# Nanobody mutations at the interface with ComFB

The target is the late competence development protein ComFB from Gammaproteobacteria.

Target sequence: MKLNDDIHNYYEHLVVDHIQALGLHQRFDDEFLADLCCLVLNQLPPRYIRYEVDMAFFLSADKRMEMDMQVQDAVDKGVKFLEKRRADERDAKD

Starting nanobody, numbered sequentially along the chain: QVQLQESGGGLVQPGGSLRLSCAASGFTFSDESMNWVRQAPEKGLEWVSAILSIRNLTYYKDSVKGRFTVSRDNAKNTLYLQMNSLKPEDAAQYYCAKLRFTPDGGEMYRGQGTQVTVSS

Predicted starting complex, target first:
């Protein structure tokens, strides 16, 4: 049995929205973007939900802005990290 | 110490333009994503725009997209916001801001702000 398909991290939507708004899906390949999403989501607090409407009822506008800024910062740092890691992996080949 | 100082605000007619500046010190400016946020009287803070440290990628609130342009000069530790086609709803105190992570979430550093007034 796989983990229930209804369970997901609310931040997944925010991360995808930021990647699209920044145009990163046009600049980086799919493997980079998958690594980026994992890296970013692991830096964010867990917000697992089943129903999107539950989160919408509990979020204030101020809290939503803080969450968006956290995602923004995590994406910025994640791209820096992954670009350096890929450069180091190329340099480490014999 | 982190210090942020905004300038360039003023009174402008609808459709006019202003350029805001933010002088930064006390941190490695080129390593940080930077934001513009604003606050109208008796309203909460509203995020406006950001520019990331990576590749100077930019990000805008939908209502200002196409009218505002964020930029930075890392050699001068300065953040800019070019505001064109200004509307009465853009009138607010504008702040440059950066996020600092804490165990409880993000903490916002911002300056004292600069006032933008748009005559109706």
């Amino acid at each position: 049995m796989k983990l229930n398909d209804d369970i997901h991290n609310y931040y997944e939507h925010l991360v995808v929205d930021h990647i699209q708004a920044l145009g990163l899906h046009q600049r980086f390949d799919d493997e980079f973007l998958a690594d980026l999403c994992c890296l970013v989501l692991n830096q964010l607090p867990p917000r697992y939900i089943r129903y999107e409407v539950d989160m919408a009822f509990f979020l204030s506008a101020d809290k939503r802005m803080e969450m968006d800024m956290q995602v923004q910062d995590a994406v910025d740092k994640g791209v820096k990290f992954l670009e350096k890691r890929r450069a180091d992996e190329r340099d480490a080949k014999d | 110490q982190v210090q942020l100082q905004e300038s360039g605000g003023g009174l402008v007619q609808p459709g006019g333009s202003l350029r805001l500046s933010c002088a930064a010190s006390g941190f490695t400016f080129s390593d940080e994503s930077m934001n513009w946020v604003r606050q109208a009287p008796e309203k909460g803070l509203e995020w406006v725009s950001a520019i990331l440290s990576i590749r100077n990628l930019t990000y805008y609130k939908d209502s200002v997209k196409g009218r505002f342009t964020v930029s930075r000069d890392n050699a001068k530790n300065t953040l800019y916001l070019q505001m064109n086609s200004l509307k009465p709803e853009d009138a607010a105190q504008y702040y440059c801001a950066k996020l600092r992570f804490t165990p409880d979430g993000g903490e916002m550093y911002r300056g004292q702000g600069t006032q933008v007034t748009v005559s109706s």

Every gain, loss and tie described here is a computational estimate rather than a measurement, as is every structure.

## Step 1: D31Y

D31Y, in CDR1, comes out behind the starting design in the prediction. The binder's D31 makes a backbone hydrogen bond to target K80, whereas the tyrosine variant cannot be placed reliably. Tyrosine has the same backbone groups, so the cost may lie in losing a negative charge near the lysine. The starting design remains the baseline.

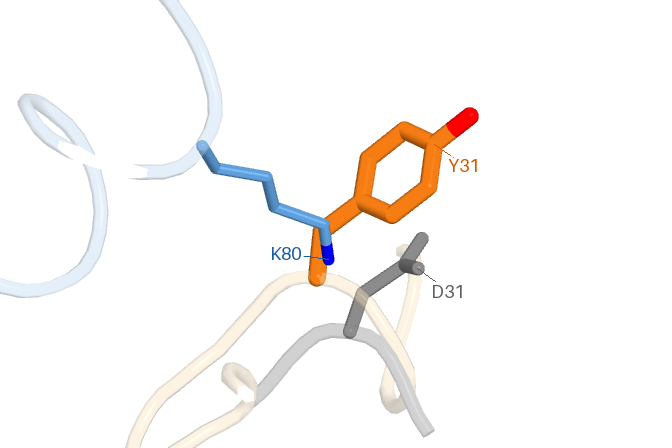
D31Y beside target K80, with the old side chain in gray, the new one in orange and the target in blue. The close-ups each come from a single predicted structure, whose polar contacts are dashed; the text counts only contacts that most of the models share.

## Step 2: S33P

S33P, also in CDR1, is inferior by the score and is dropped. The serine grazes target Q72, D73 and D76, and with proline the binding arrangement becomes uncertain. Proline removes both a hydroxyl and a backbone NH while restricting the loop, any of which could be responsible.

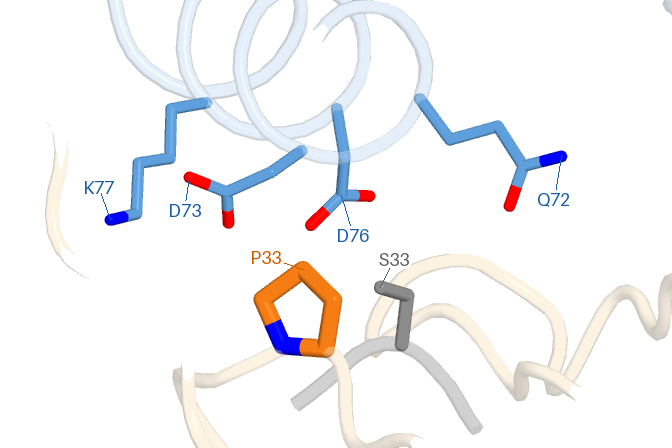
S33P with target Q72, D73, D76 and K77.

## Step 3: G106P

G106P, in CDR3, comes out far ahead in the prediction and becomes the baseline. Where glycine only brushes target Q70, the proline ring rests against it, although the binder's F101 loses its own packing there. Elsewhere, binder S33 now sits against target Q72 and hydrogen-bonds to D76, and binder Y59 gains a hydrogen bond to Q72. Proline plausibly adds contact surface and stiffens CDR3, helping the other loops settle.

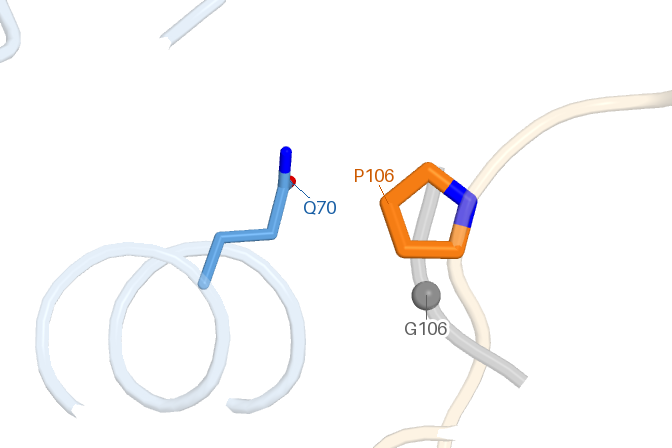
G106P next to target Q70.

## Step 4: Y59Q

The CDR2 mutation Y59Q finishes about level with the baseline, which keeps Y59. The tyrosine lies against target H18, A21 and L22 and hydrogen-bonds to Q72, while glutamine retains only the L22 contact. The contacts do not explain why this loss matters so little.

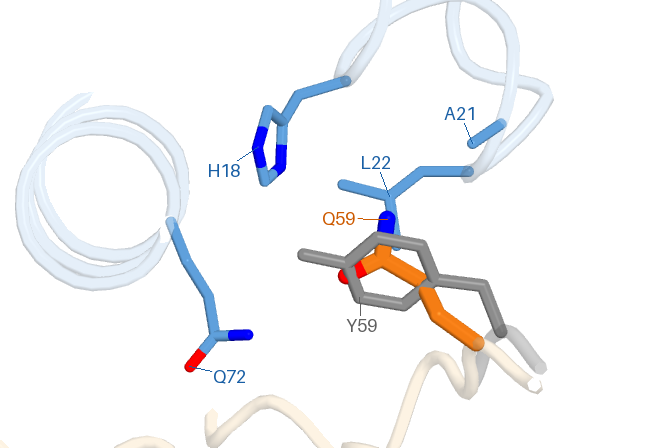
Y59Q with target H18, A21, L22 and Q72.

## Step 5: A50Y

With A50Y in CDR2, the design falls behind in the prediction, so alanine stays. Alanine scarcely reaches target Q72; tyrosine contacts H18, L22 and Q72 and hydrogen-bonds to H18. Binder N35 also gains contact with target M69. However, the binder loses the hydrogen bond from S33 to D76, along with the packing of L52 against Q72 and Y59 against H18. The large ring appears to win its contacts at its neighbors' expense.

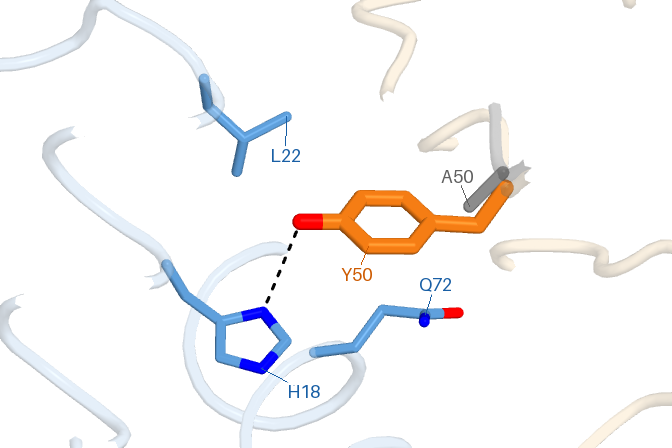
A50Y among target H18, L22 and Q72.

## Step 6: F101V

F101V, in CDR3, leaves the score essentially unchanged and is not carried forward. Phenylalanine only skims target D73 and K77, and valine has no lasting contact. Binder N35 picks up target M69, while binder L99 loses D73. In this baseline, the phenyl ring seems to contribute little.

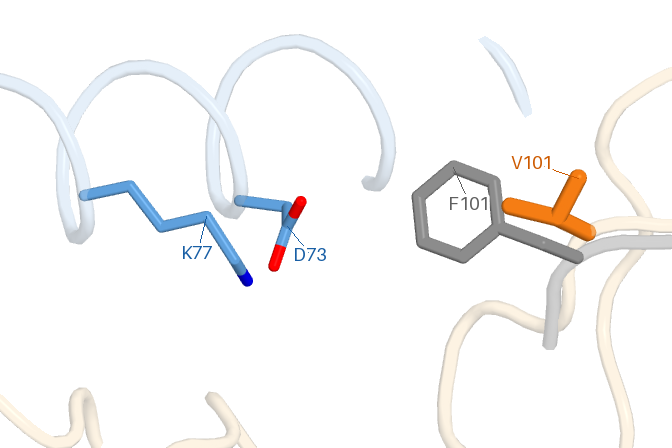
F101V near target D73 and K77.

## Step 7: I54R

I54R, in CDR2, is far inferior to the baseline by the score and is discarded. Isoleucine nestles against target D76, V79 and K80, with a backbone hydrogen bond to D76. The arginine variant yields no dependable model of the complex. A long, positive side chain probably suits neither the nonpolar surface of V79 nor the charge of K80.

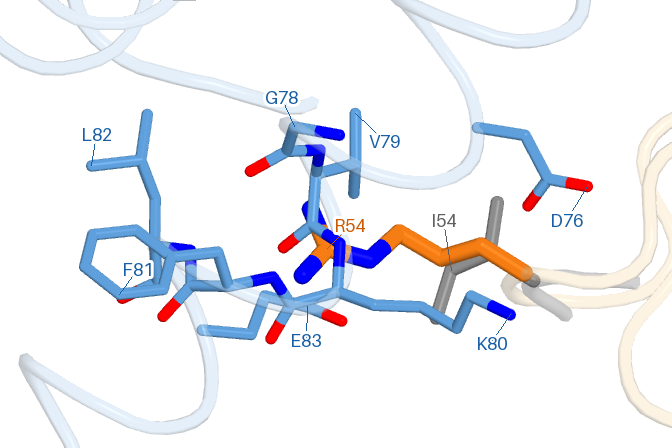
I54R laid onto the earlier design's pose, with target D76 and G78 through E83.

## Step 8: F101Y

F101Y comes out ahead in the prediction, making G106P/F101Y the baseline. Phenylalanine's marginal contacts with target D73 and K77 give way to a tyrosine with no persistent target contact, so the contacts do not account for the gain. A hydroxyl may suit these charged surroundings better than the wholly nonpolar phenylalanine or valine.

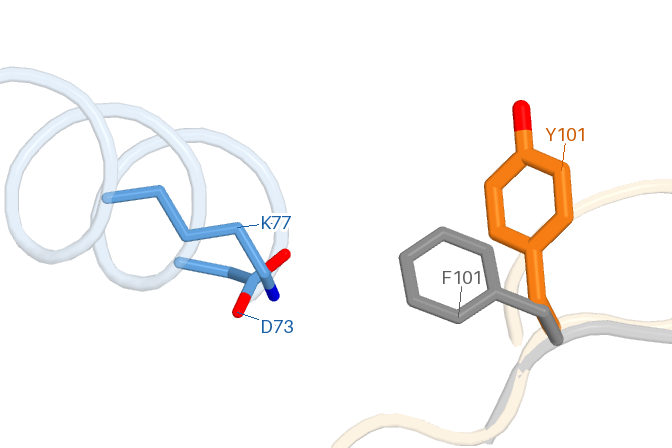
F101Y near target D73 and K77.

## Step 9: L99T

The CDR3 mutation L99T lands far behind the baseline in the prediction and is not kept. Leucine spans target M69, Q70 and D73, whereas threonine offers only a hydrogen bond to the M69 backbone. Binder S33 switches its hydrogen bond from target D76 to Q72, and binder Y59 loses its bond to Q72. New salt bridges, from binder D31 and E32 to target K80 and K77 respectively, apparently cannot replace leucine's nonpolar fit against the helix.

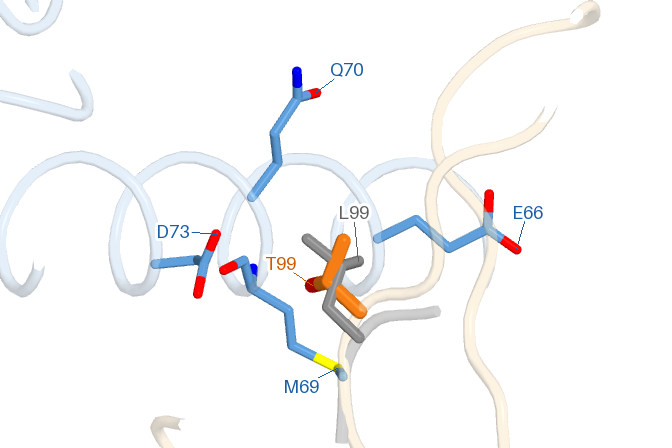
L99T with target E66, M69, Q70 and D73.

## Step 10: S53K

By the score, S53K in CDR2 is far inferior, and serine stays. S53 hydrogen-bonds to target D76 and K80, and its backbone also bonds to D76. With lysine, the nanobody has no well-defined placement. Although lysine could in principle pair with D76, it is probably too long for this close network and brings like charge toward K80.

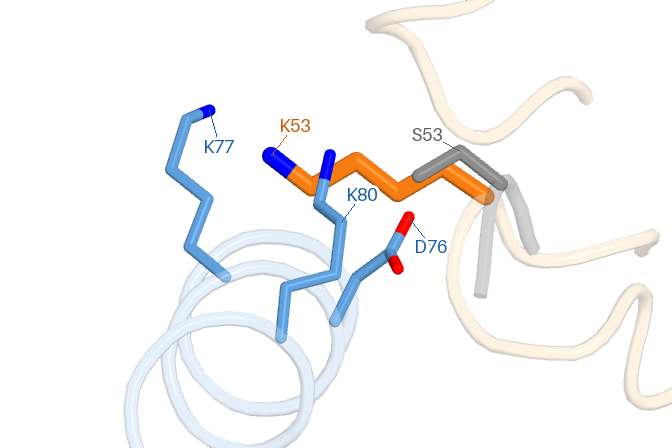
S53K laid onto the earlier design's pose, with target D76, K77 and K80.

## Step 11: A97Y

A97Y, at the base of CDR3, roughly ties with the baseline and is left out. Tyrosine turns alanine's faint contact with target M69 into firm packing. Binder Y101 gains contact with target D73, and binder M108 with D62 and E66, but framework residue L45 loses target M65. The added contact brings no clear predicted benefit.

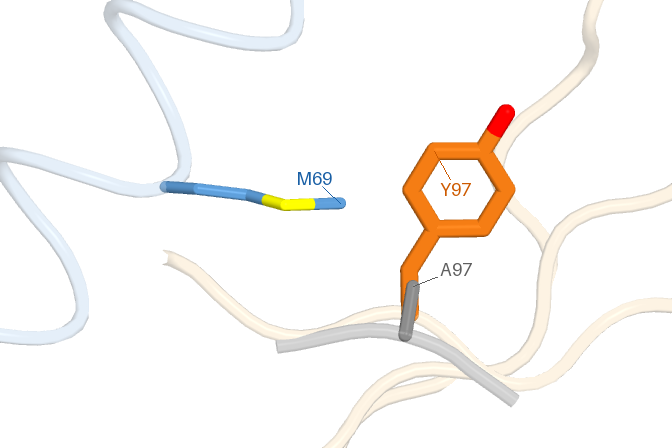
A97Y beside target M69.

## Step 12: I54V

I54V is superior by the score, and the baseline becomes I54V/F101Y/G106P. Valine keeps isoleucine's backbone hydrogen bond to target D76 and its packing against D76, V79 and K80, so the contacts leave the improvement unexplained. Taken with I54R, the result suggests a site that prefers a compact, nonpolar side chain.

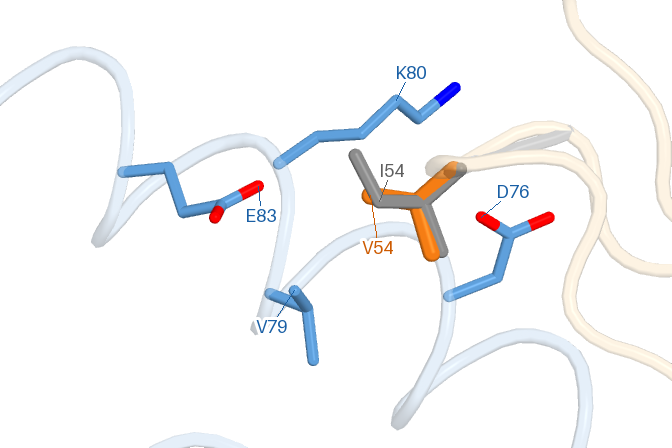
I54V with target D76, V79, K80 and E83.

## Step 13: L99Y

L99Y comes out behind the new baseline in the prediction and is set aside. Leucine's close fit against target M69, Q70 and D73 is replaced by glancing contacts with E66 and Q70, and the nanobody sits differently on the target. The aromatic ring may be too large for the space that leucine fills.

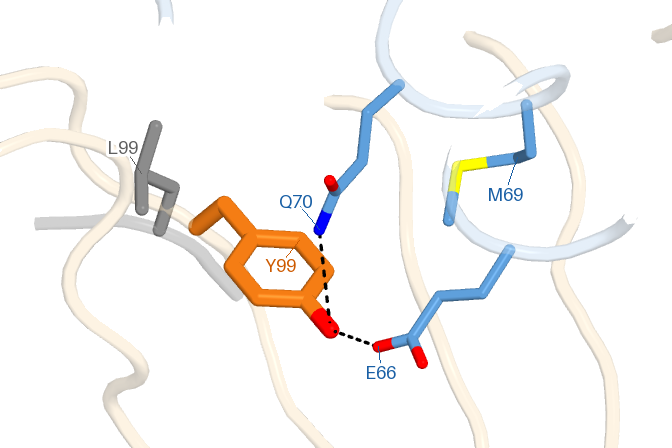
L99Y with target E66, M69 and Q70, the old binder laid onto the new pose.

## Step 14: L52Y

The prediction puts L52Y, in CDR2, behind the baseline, so leucine is retained. Both side chains lie against target L22, Q72 and D76, and tyrosine also reaches V75. No lost contact explains the decline, though a rigid ring with a polar tip may fit less comfortably between the target's helices.

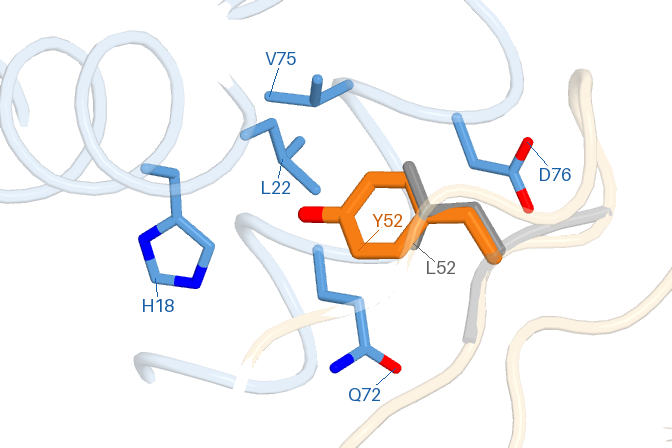
L52Y among target H18, L22, Q72, V75 and D76.

## Step 15: L99G

L99G is inferior by the score, and the baseline holds. Of leucine's contacts with target M69, Q70 and D73, glycine keeps only a trace at M69. Binder A97 now leans on M69, but binder Y101 loses a hydrogen bond to D73 that it makes in the current baseline. Like threonine and tyrosine, glycine fails to reproduce leucine's packing, which is the likely common cost.

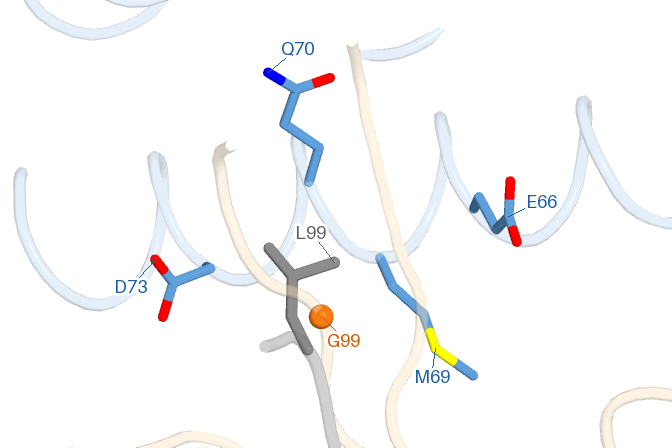
L99G with target E66, M69, Q70 and D73.

## Step 16: D31R

D31R falls far behind in the prediction and is not adopted. The baseline's D31 still has its backbone hydrogen bond to target K80, while the arginine variant finds no convincing position on the target. Together with D31Y, this points to charge: removing the acid near K80 seems costly, and reversing it may add repulsion.

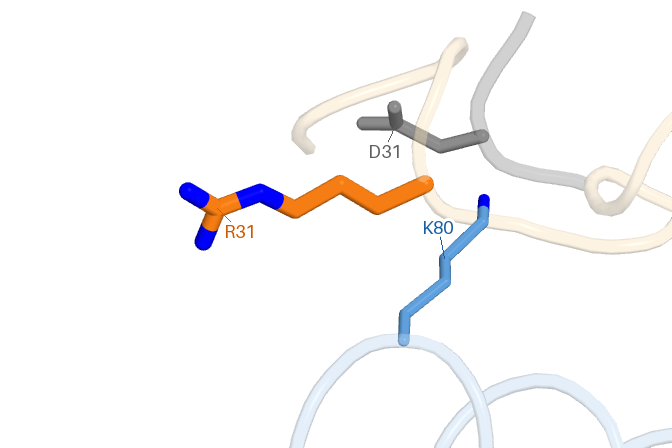
D31R beside target K80.

## Step 17: R55K

R55K, in CDR2, is about even with the baseline by the score, and arginine remains. Both residues form a salt bridge with target E83. Lysine avoids arginine's close approach to the like-charged target R27, without evident benefit. Either positive side chain appears adequate here.

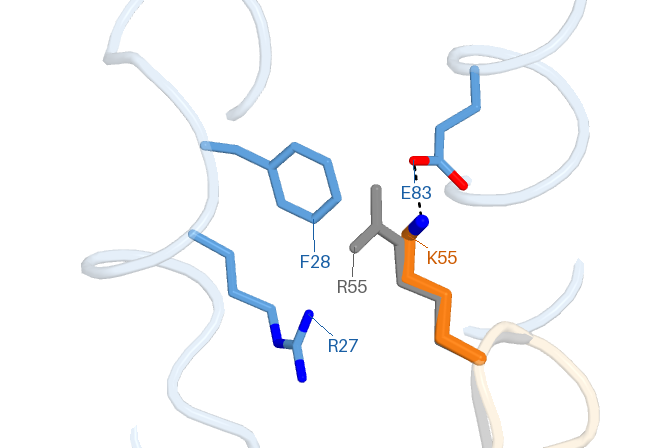
R55K with target R27, F28 and E83.

## The final design: I54V/F101Y/G106P

The best design of the series carries I54V/F101Y/G106P. It comes out far ahead of the start in the prediction, and its interface is modelled with confidence.

Final sequence: QVQLQESGGGLVQPGGSLRLSCAASGFTFSDESMNWVRQAPEKGLEWVSAILSVRNLTYYKDSVKGRFTVSRDNAKNTLYLQMNSLKPEDAAQYYCAKLRYTPDGPEMYRGQGTQVTVSS

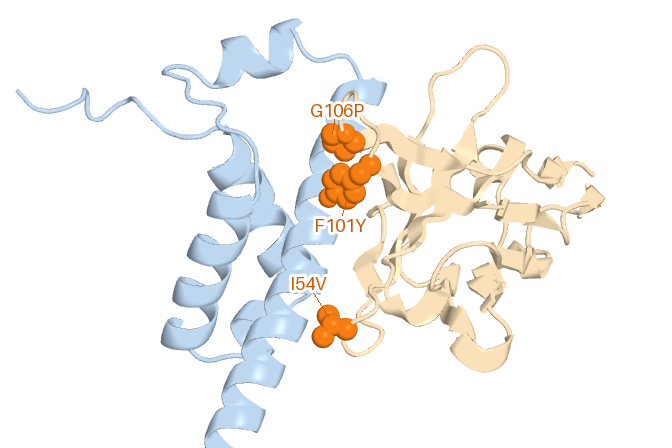
The whole final complex, with ComFB in pale blue, the nanobody in pale orange and the I54V/F101Y/G106P side chains as orange spheres.

## What ComFB wants from a binder

The predictions favor small, closely fitting CDR2 residues around target D76, V79 and K80: serine at binder position 53 for hydrogen bonding and valine at 54 for packing. Nearby, they prefer aspartate at 31 by target K80, serine at 33 by Q72 and D76, and leucine at 52 against L22, Q72 and D76. Either arginine or lysine at 55 can pair with target E83.

Around target M69, Q70 and D73, the predictions favor a CDR3 with leucine at 99, tyrosine at 101 and proline at 106. The proline gives the largest single gain, and the leucine is superior to every replacement tried. Binder L45 and M108 cover target M65, though neither is tested by mutation. Positions 59 and 97 look more tolerant, accepting glutamine and tyrosine respectively.

The predictions disfavor positive side chains at 31, 53 and 54, all near target K80, as well as proline at 33 and tyrosine at 31, 50, 52 or 99. Extra contacts alone do not improve predicted binding, which appears to depend more on side chains that fit the helical surface and leave their neighbors' hydrogen bonds intact.